# Shaping a minibinder against RMI2

The binder covers a surface of RecQ-mediated genome instability protein 2 (RMI2) made of strands, neighbouring loops and a helical stretch near the end of the chain. It is a minibinder of 66 residues. Every structure and binding outcome described here comes from computational prediction rather than measurement.

Target sequence: MSGGKFAQPARKLHAQDILQLQNIGDQWCFREDTFSFSVHLIWAQGKVVSYSQDKNEVTLDDGGFKITVTNCQNIPGGNSWILEGQYVMVVGEIEQVGNTRVVQAIKMADLSTNTVHQSTWKHEVAEIKMLLKQNPSMCR

Starting binder sequence: REELKRQIRETAEELAGSVDKSLPESIEILVDGKLIQYIPFGDYYSDEQWKLLDKIKELKLKLYQQ

Co-folded model of the target and the binder:
């Protein structure tokens, strides 16, 4: 949104949150009751439940909700390491393809070697929402 | 509780000092819903940088296990 001068950090969101984002005026927004914030980049985490090498697409499961990650071939270091069963993070942009919400990958990393990342994930998502509720200027 | 917060702050400062601040993506390091450090997230973290992030998350996990 802002012209690079105040680039928004990637928003840590659950897959469920990502699927519920609304596009309003060409801006992706999270909305819950009276609370809302803009989303430019997302940080998602989940278990790889499928990987289509032909399409360069990964499906992540986070809390029973699934999101599709596209353009995995363009991440730093390439996508040759990606395997089903891994726990990964992705930073990317929200994209609407027809009626399907996807995440276009910018960065991905394998978090499988340390379970702490999975253990803290829900707390980290909650912390971001708490910060934004307390700081309306950051919601833009 | 205060010792854990101090260790998180110190580790976050170490990580922040090791990354390229010109990068456009960043992450917020939060304790009790308050921002304590703003860390640029690079295209690649070195093994040492990942270890620092791992340590931050391990300390945060201890902090949140009440």
């Amino acid at each position: 949104m802002s012209g690079g001068k105040f680039a928004q950090p990637a928003r840590k969101l659950h897959a469920q949150d990502i699927l519920q984002l609304q596009n309003i005026g060409d801006q992706w927004c999270f909305r819950e009751d009276t609370f809302s914030f803009s989303v430019h980049l997302i940080w998602a985490q989940g278990k790889v439940v499928s990987y289509s090498q032909d399409k360069n697409e990964v499906t992540l499961d986070d809390g029973g909700f699934k999101i599709t990650v596209t353009n995995c071939q363009n991440i730093p270091g390439g996508n040759s390491w990606i395997l089903e069963g891994q726990y990964v993070m992705v930073v990317g942009e929200i994209e609407q393809v027809g009626n399907t919400r996807v995440v276009q990958a910018i960065k991905m990393a394998d978090l499988s070697t340390n379970t702490v990342h999975q253990s803290t994930w829900k707390h980290e998502v909650a912390e971001i929402k708490m910060l934004l509720k307390q700081n309306p200027s950051m919601c833009r | 509780r205060e010792e854990l917060k101090r260790q998180i702050r110190e580790t976050a400062e170490e990580l922040a000092g090791s990354v390229d601040k010109s990068l456009p993506e960043s992450i917020e390091i939060l304790v009790d819903g308050k921002l304590i450090q703003y860390i640029p997230f690079g295209d690649y973290y070195s093994d040492e940088q990942w270890k620092l992030l791992d340590k931050i998350k391990e300390l945060k996990l201890k902090l949140y296990q009440q």

Each design mutates the running best, initially the starting binder, and is compared with it.

## The loop beside the target's strands

Would tyrosine in place of Phe41 make a stronger or a weaker candidate for binding?

Prediction: Weaker, it seems. The binder's Phe41 rests against the target's Trp43, Met89, Val91 and Lys107, and its backbone hydrogen-bonds to that lysine. With tyrosine, the binder has no reliable placement. The added hydroxyl may be unwelcome in this largely nonpolar patch. Phe41 stays.

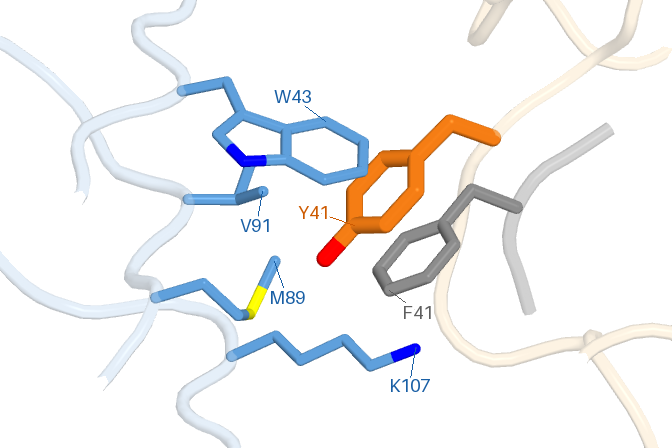
Tyrosine (orange) in place of Phe41 (gray), with the target's Trp43, Met89, Val91 and Lys107 in blue. Each close-up shows one of several predicted models, with close polar atoms joined by dashes; the description keeps to bonds found in a majority of the models.

Can I order glutamine in place of Gly42 without worrying about losing binding?

Prediction: No, binding likely drops. This loop glycine makes a backbone hydrogen bond to the target's Lys107. The glutamine design cannot be positioned with confidence, so its contacts offer no explanation. Gly42 is retained.

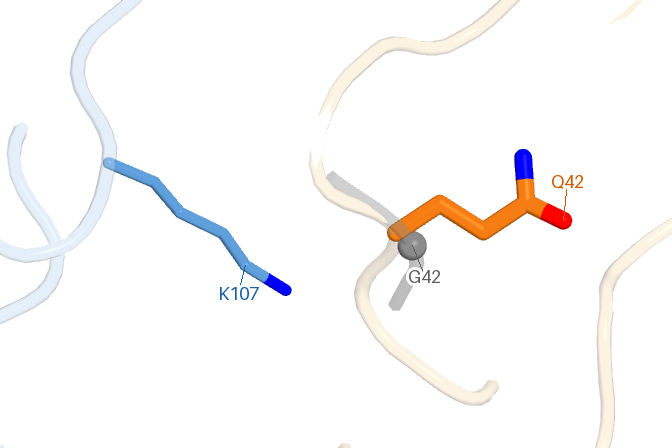
Glutamine in place of Gly42, beside the target's Lys107.

## Around the target's Glu127

In which direction does leucine in place of Lys60 push binding?

Prediction: Upward. Lys60, on the binder's second helix, forms a salt bridge with the target's Glu127, whereas leucine makes no lasting target contact. The binder's Tyr64 also loses its hydrogen bond to Glu127, but the backbone at binder residues Asp32 and Gly33 gains such bonds, despite bringing like charges together. Removing the lysine may free the glutamate to engage that loop. Leu60 is carried forward.

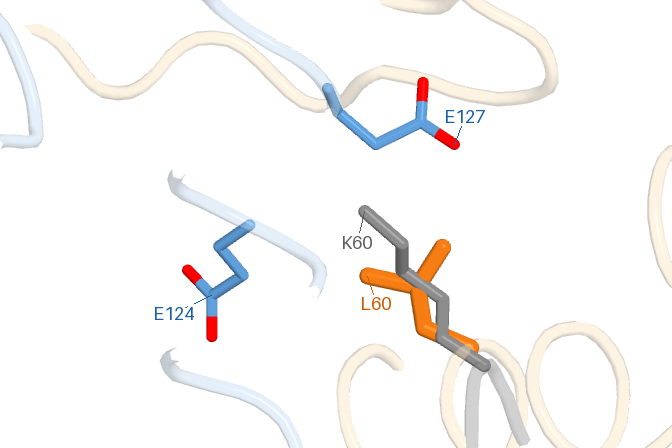
Leucine in place of Lys60, with the target's Glu124 and Glu127.

Does binding survive intact with valine in place of Leu30 and phenylalanine in place of Leu53?

Prediction: Yes, and it should improve. On the binder's first strand, Val30 still touches the target's Glu127 and Leu131 but gives up Ile128. On the second helix, Phe53 keeps leucine's contact with the target's His117 and also reaches Trp43. New backbone hydrogen bonds join binder Ser26 to target Ala10 and binder Glu28 to target Lys12. Valine may let the strand settle closer while the ring fills a gap, but neither can be credited alone. Both are kept.

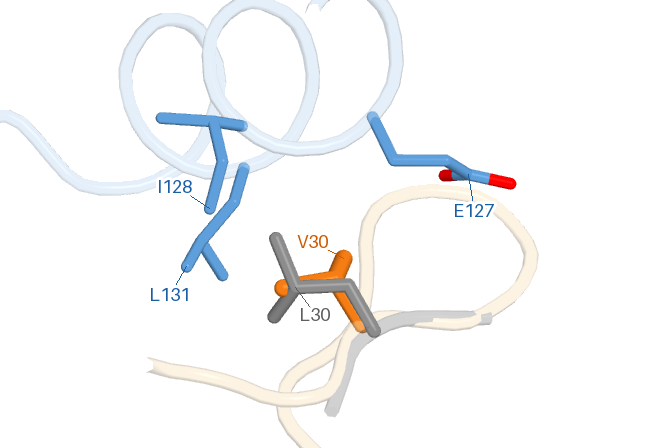
Valine in place of Leu30, with the target's Glu127, Ile128 and Leu131.

Does the design with phenylalanine in place of Val30 and arginine in place of Tyr64 bind less well than the running best?

Prediction: Yes, far less well. In the running best, Val30 meets the target's Glu127 and Leu131, and Tyr64 lies against its Thr120 and His123. The new design has no dependable pose. Crowding at the strand, loss of the helix's aromatic ring, or both could be responsible. Neither mutation is kept.

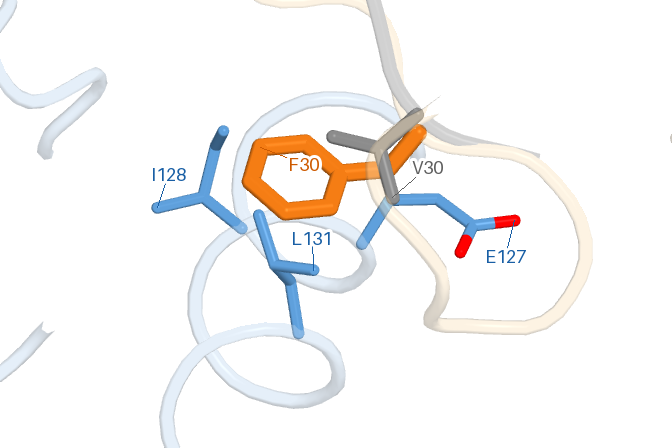
Phenylalanine in place of Val30, laid onto the earlier design's pose beside the target's Glu127, Ile128 and Leu131.

Compared with the running best, does isoleucine in place of Val30 improve binding?

Prediction: No, modelled binding declines. Isoleucine touches the target's Ile128 as well as Glu127 and Leu131. However, the binder's Glu28 loses its own contact with Ile128 and its backbone hydrogen bond to the target's Lys12. Even one extra carbon may keep the strand from seating closely. Val30 stays.

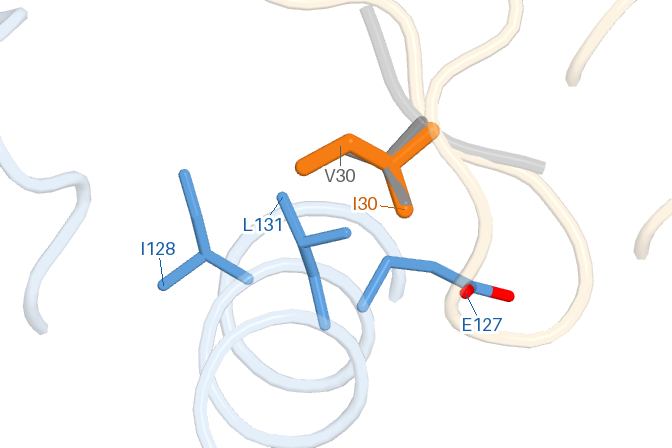
Isoleucine in place of Val30, with the target's Glu127, Ile128 and Leu131.

Would tyrosine in place of Gly33 give a stronger or a weaker candidate?

Prediction: Weaker, it seems. Tyrosine preserves the loop's backbone hydrogen bond to the target's Glu127 and adds packing against Glu127 and Met130. These contacts do not explain the decline, though the turn may prefer backbone angles that come easily to glycine. Gly33 remains.

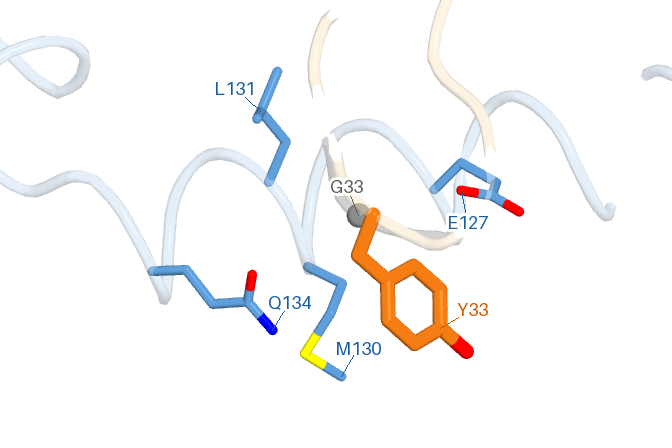
Tyrosine in place of Gly33, with the target's Glu127, Met130, Leu131 and Gln134.

## The binder's strands and adjoining loops

Can I order isoleucine in place of Phe41 without fear of losing binding?

Prediction: Yes, binding should improve. Isoleucine keeps the contact with the target's Trp43 and the backbone hydrogen bond to Lys107, while trading packing against the target's Met89 and Lys107 for Val91. The binder's Glu25 also gains contact with the target's Leu41. Taken with the tyrosine design, this suggests that the patch suits a compact, branched, nonpolar side chain better than a ring. Ile41 joins the running best.

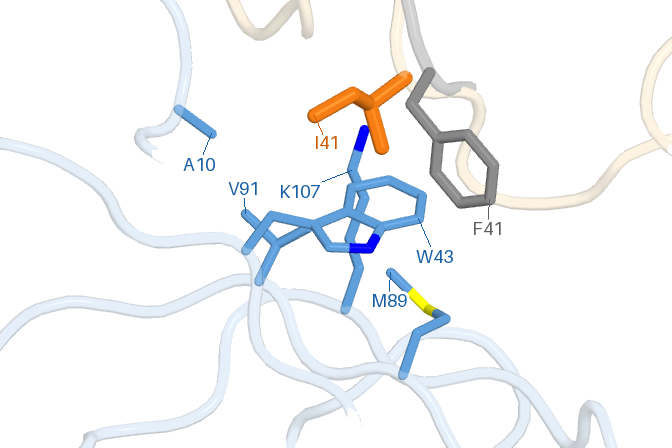
Isoleucine in place of Phe41, with the target's Trp43, Met89, Val91 and Lys107.

In which direction do arginine in place of Val31 and tyrosine in place of Asp32 push binding?

Prediction: Steeply downward. Val31 only grazes the target's Glu127, while Asp32 hydrogen-bonds to it through the backbone. With both replaced, no trustworthy pose emerges. The larger side chains may disturb the strand and its turn, but their effects cannot be separated. Both are discarded.

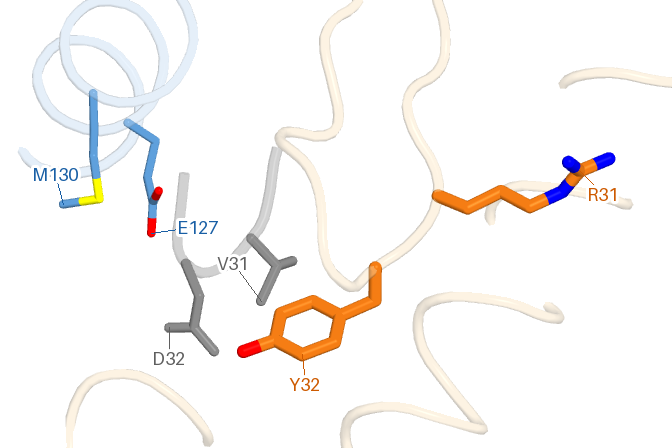
Arginine in place of Val31 and tyrosine in place of Asp32, laid onto the earlier design's pose near the target's Glu127 and Met130.

Does binding survive intact with histidine in place of Ser22 and arginine in place of Val30?

Prediction: No, it is expected to weaken greatly. Neither serine nor histidine at loop position 22 stays in contact with the target. Arg30 keeps the target's Leu131 but leaves Glu127 for Met138, and the binder's Ile27 and Glu28 lose packing against the target's Lys12 and Ile128, respectively. A long, charged side chain plausibly unsettles the strand, although histidine may contribute. The running best is unchanged.

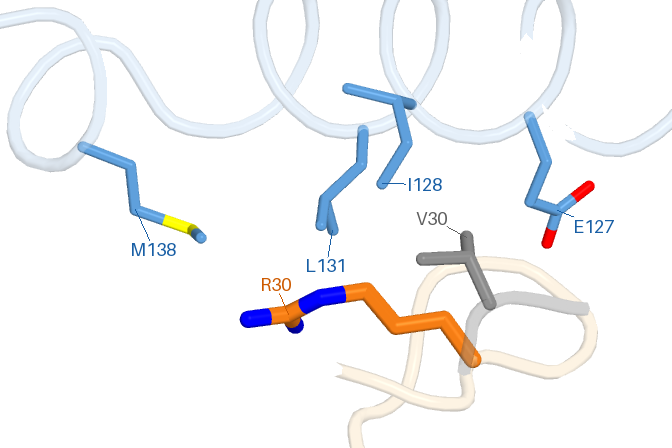
Arginine in place of Val30, with the target's Glu127, Ile128, Leu131 and Met138.

Does the design with glutamine in place of Tyr44 bind less well than the running best?

Prediction: No, about as well. This loop tyrosine lies against the target's Pro76 and Gly77 and hydrogen-bonds to the latter's backbone. Glutamine keeps only the Pro76 contact, while the binder gains contacts elsewhere with the target's Leu131 and Asn114. Tyrosine's extra interactions therefore appear minor or readily offset. Tyr44 stays.

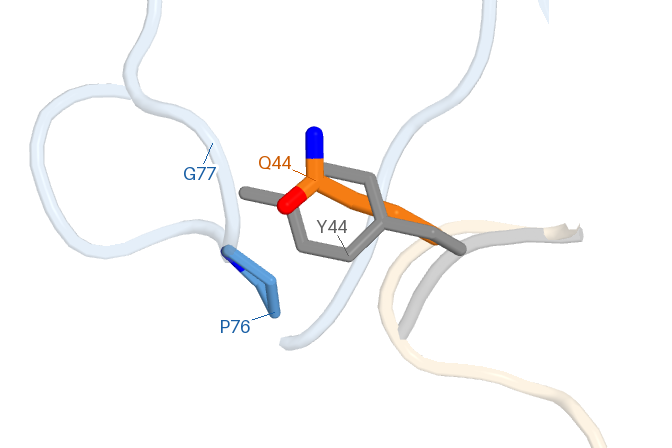
Glutamine in place of Tyr44, with the target's Pro76 and Gly77.

Against the running best, is binding improved by arginine in place of Tyr38 and proline in place of Gly42?

Prediction: Yes, computed binding improves. On the second strand, arginine rests against the target's Pro9 as tyrosine does. Proline, like glycine in the running best, merely brushes the target's Lys107. Elsewhere, binder Glu25 gains contact with target Val91, and binder Glu28 loses target Ile128. These shifts explain little. Proline might stiffen the loop in a way glutamine cannot, but the gain belongs to the pair, and both are carried forward.

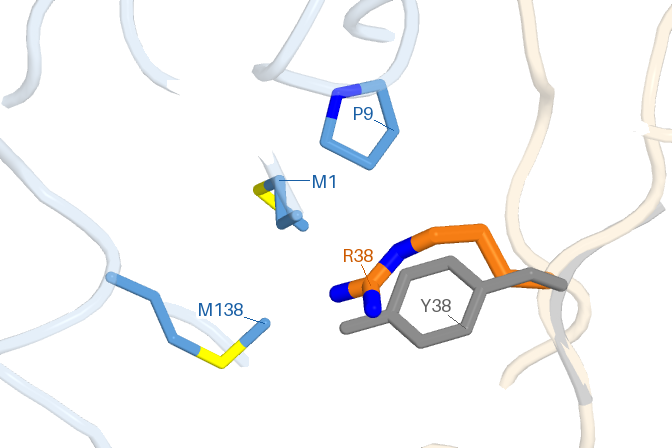
Arginine in place of Tyr38, with the target's Met1, Pro9 and Met138.

Would alanine in place of Ser26 and phenylalanine in place of Tyr44 make a stronger or a weaker candidate?

Prediction: Neither; it seems equivalent. Alanine preserves the hydrogen bond to the target's Ala10, which runs from backbone to backbone. Phenylalanine still covers the target's Pro76 and Gly77 but lacks the hydroxyl for bonding to Gly77, again suggesting that this bond is dispensable. Neither mutation is adopted.

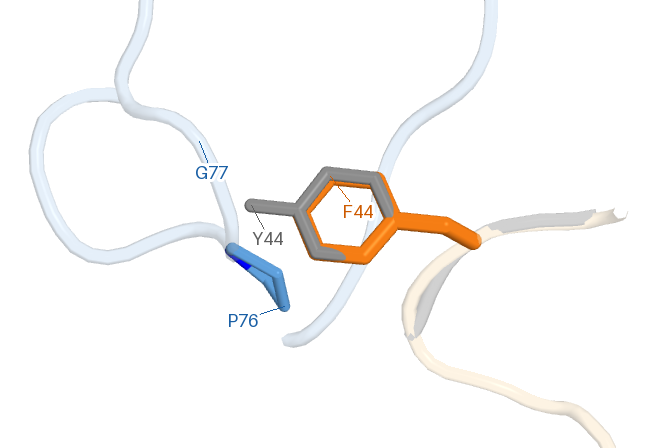
Phenylalanine in place of Tyr44, with the target's Pro76 and Gly77.

## The second helix and the second strand

Can I order arginine in place of Lys57 without worrying about losing binding?

Prediction: Yes, binding should hold steady. Both side chains reach from the helix to touch the target's Val116 and His117 and form a salt bridge with its Glu124. Arginine adds hydrogen bonds to the target's Gln45 and His117 without evident benefit, so a long, positively charged side chain may be enough. Lys57 remains.

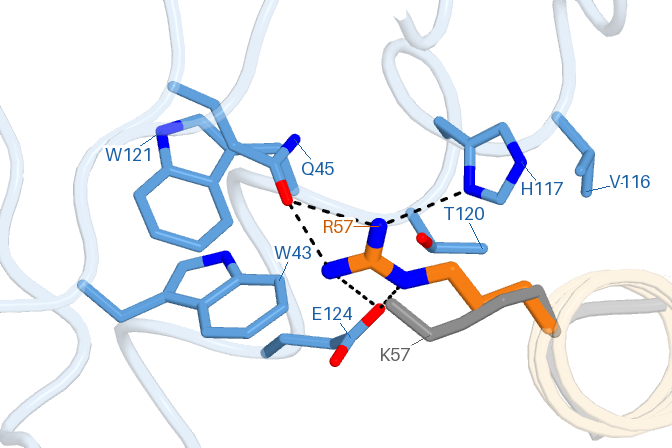
Arginine in place of Lys57, with the target's Gln45, Val116, His117 and Glu124.

In which direction do tyrosine in place of Leu35 and histidine in place of Asp54 push binding?

Prediction: Nowhere; it stays about level. At strand position 35, either side chain only skims the target's Leu131. On the helix, Asp54 hydrogen-bonds to the target's Asn114 and His117, whereas histidine packs against both and bonds only to His117. Packing may make up for the lost bond. Neither mutation is kept.

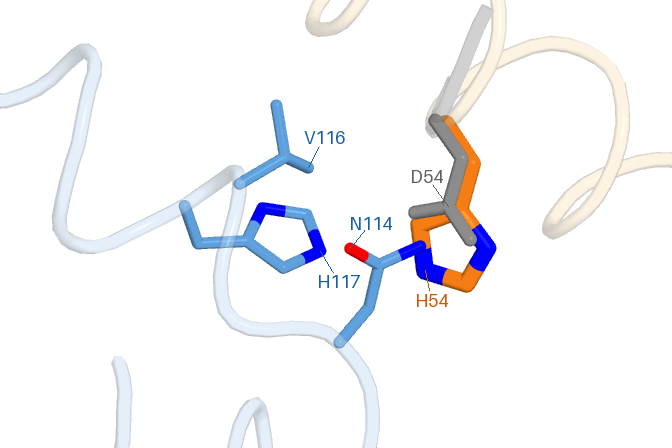
Histidine in place of Asp54, with the target's Asn114, Val116 and His117.

Does binding survive arginine in place of Lys34 and methionine in place of Phe53?

Prediction: Yes, essentially intact. Strand position 34 stays positively charged and at the fringe of the target's Leu131 and Gln134. Methionine loses phenylalanine's packing against the target's Trp43 and scarcely reaches His117. The ring thus seems unnecessary in this setting, though the mutations are assessed only together. The running best keeps Lys34 and Phe53.

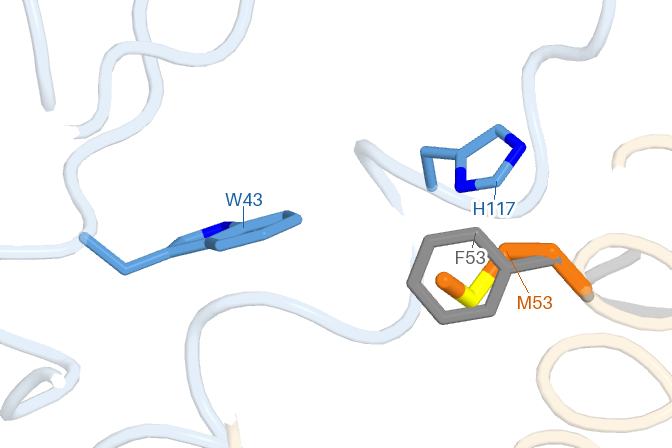
Methionine in place of Phe53, with the target's Trp43 and His117.

## The whole interface

The best design overall combines Val30, Arg38, Ile41, Pro42, Phe53 and Leu60. It is predicted to bind far better than the starting binder, and its interface is modelled with confidence.

Final binder sequence: REELKRQIRETAEELAGSVDKSLPESIEIVVDGKLIQRIPIPDYYSDEQWKLFDKIKELLLKLYQQ

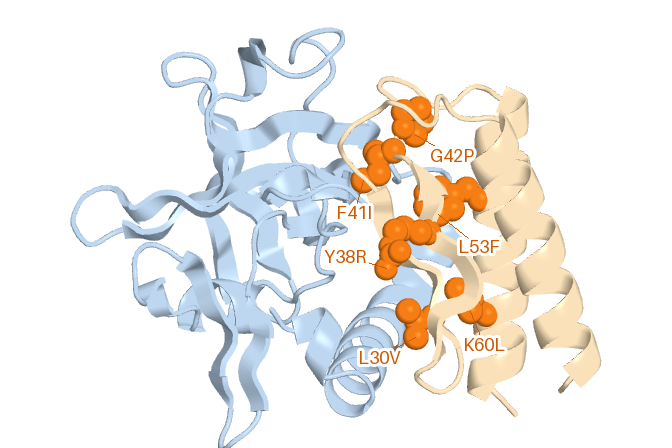
The whole final complex, with the target in pale blue, the binder in pale orange and the side chains that differ from the start as orange spheres.

## What the target wants from a binder

The predictions favor a first strand and turn held by backbone hydrogen bonds, from binder positions 26 and 28 to the target's Ala10 and Lys12, and from 32 and 33 to its Glu127. They favor compact nonpolar side chains at binder positions 30 and 41: valine against the target's Leu131, and isoleucine against its Trp43 and Val91. Leucine is preferred to lysine at binder position 60, and Arg38 with Pro42 is favored as a pair.

In the modelled second helix, binder Trp50, Leu61 and Tyr64 supply broad packing, though none is mutated alone. Either lysine or arginine at binder position 57 can meet the target's Glu124. Binder position 44 accepts glutamine or phenylalanine, and positions 26, 34, 35, 53 and 54 tolerate the paired mutations tried.

On the binder, the predictions argue against tyrosine at 33 or 41, glutamine at 42, and Arg31 combined with Tyr32. They also argue against enlarging Val30: isoleucine alone lowers predicted binding, and the paired designs carrying phenylalanine or arginine there lower it sharply.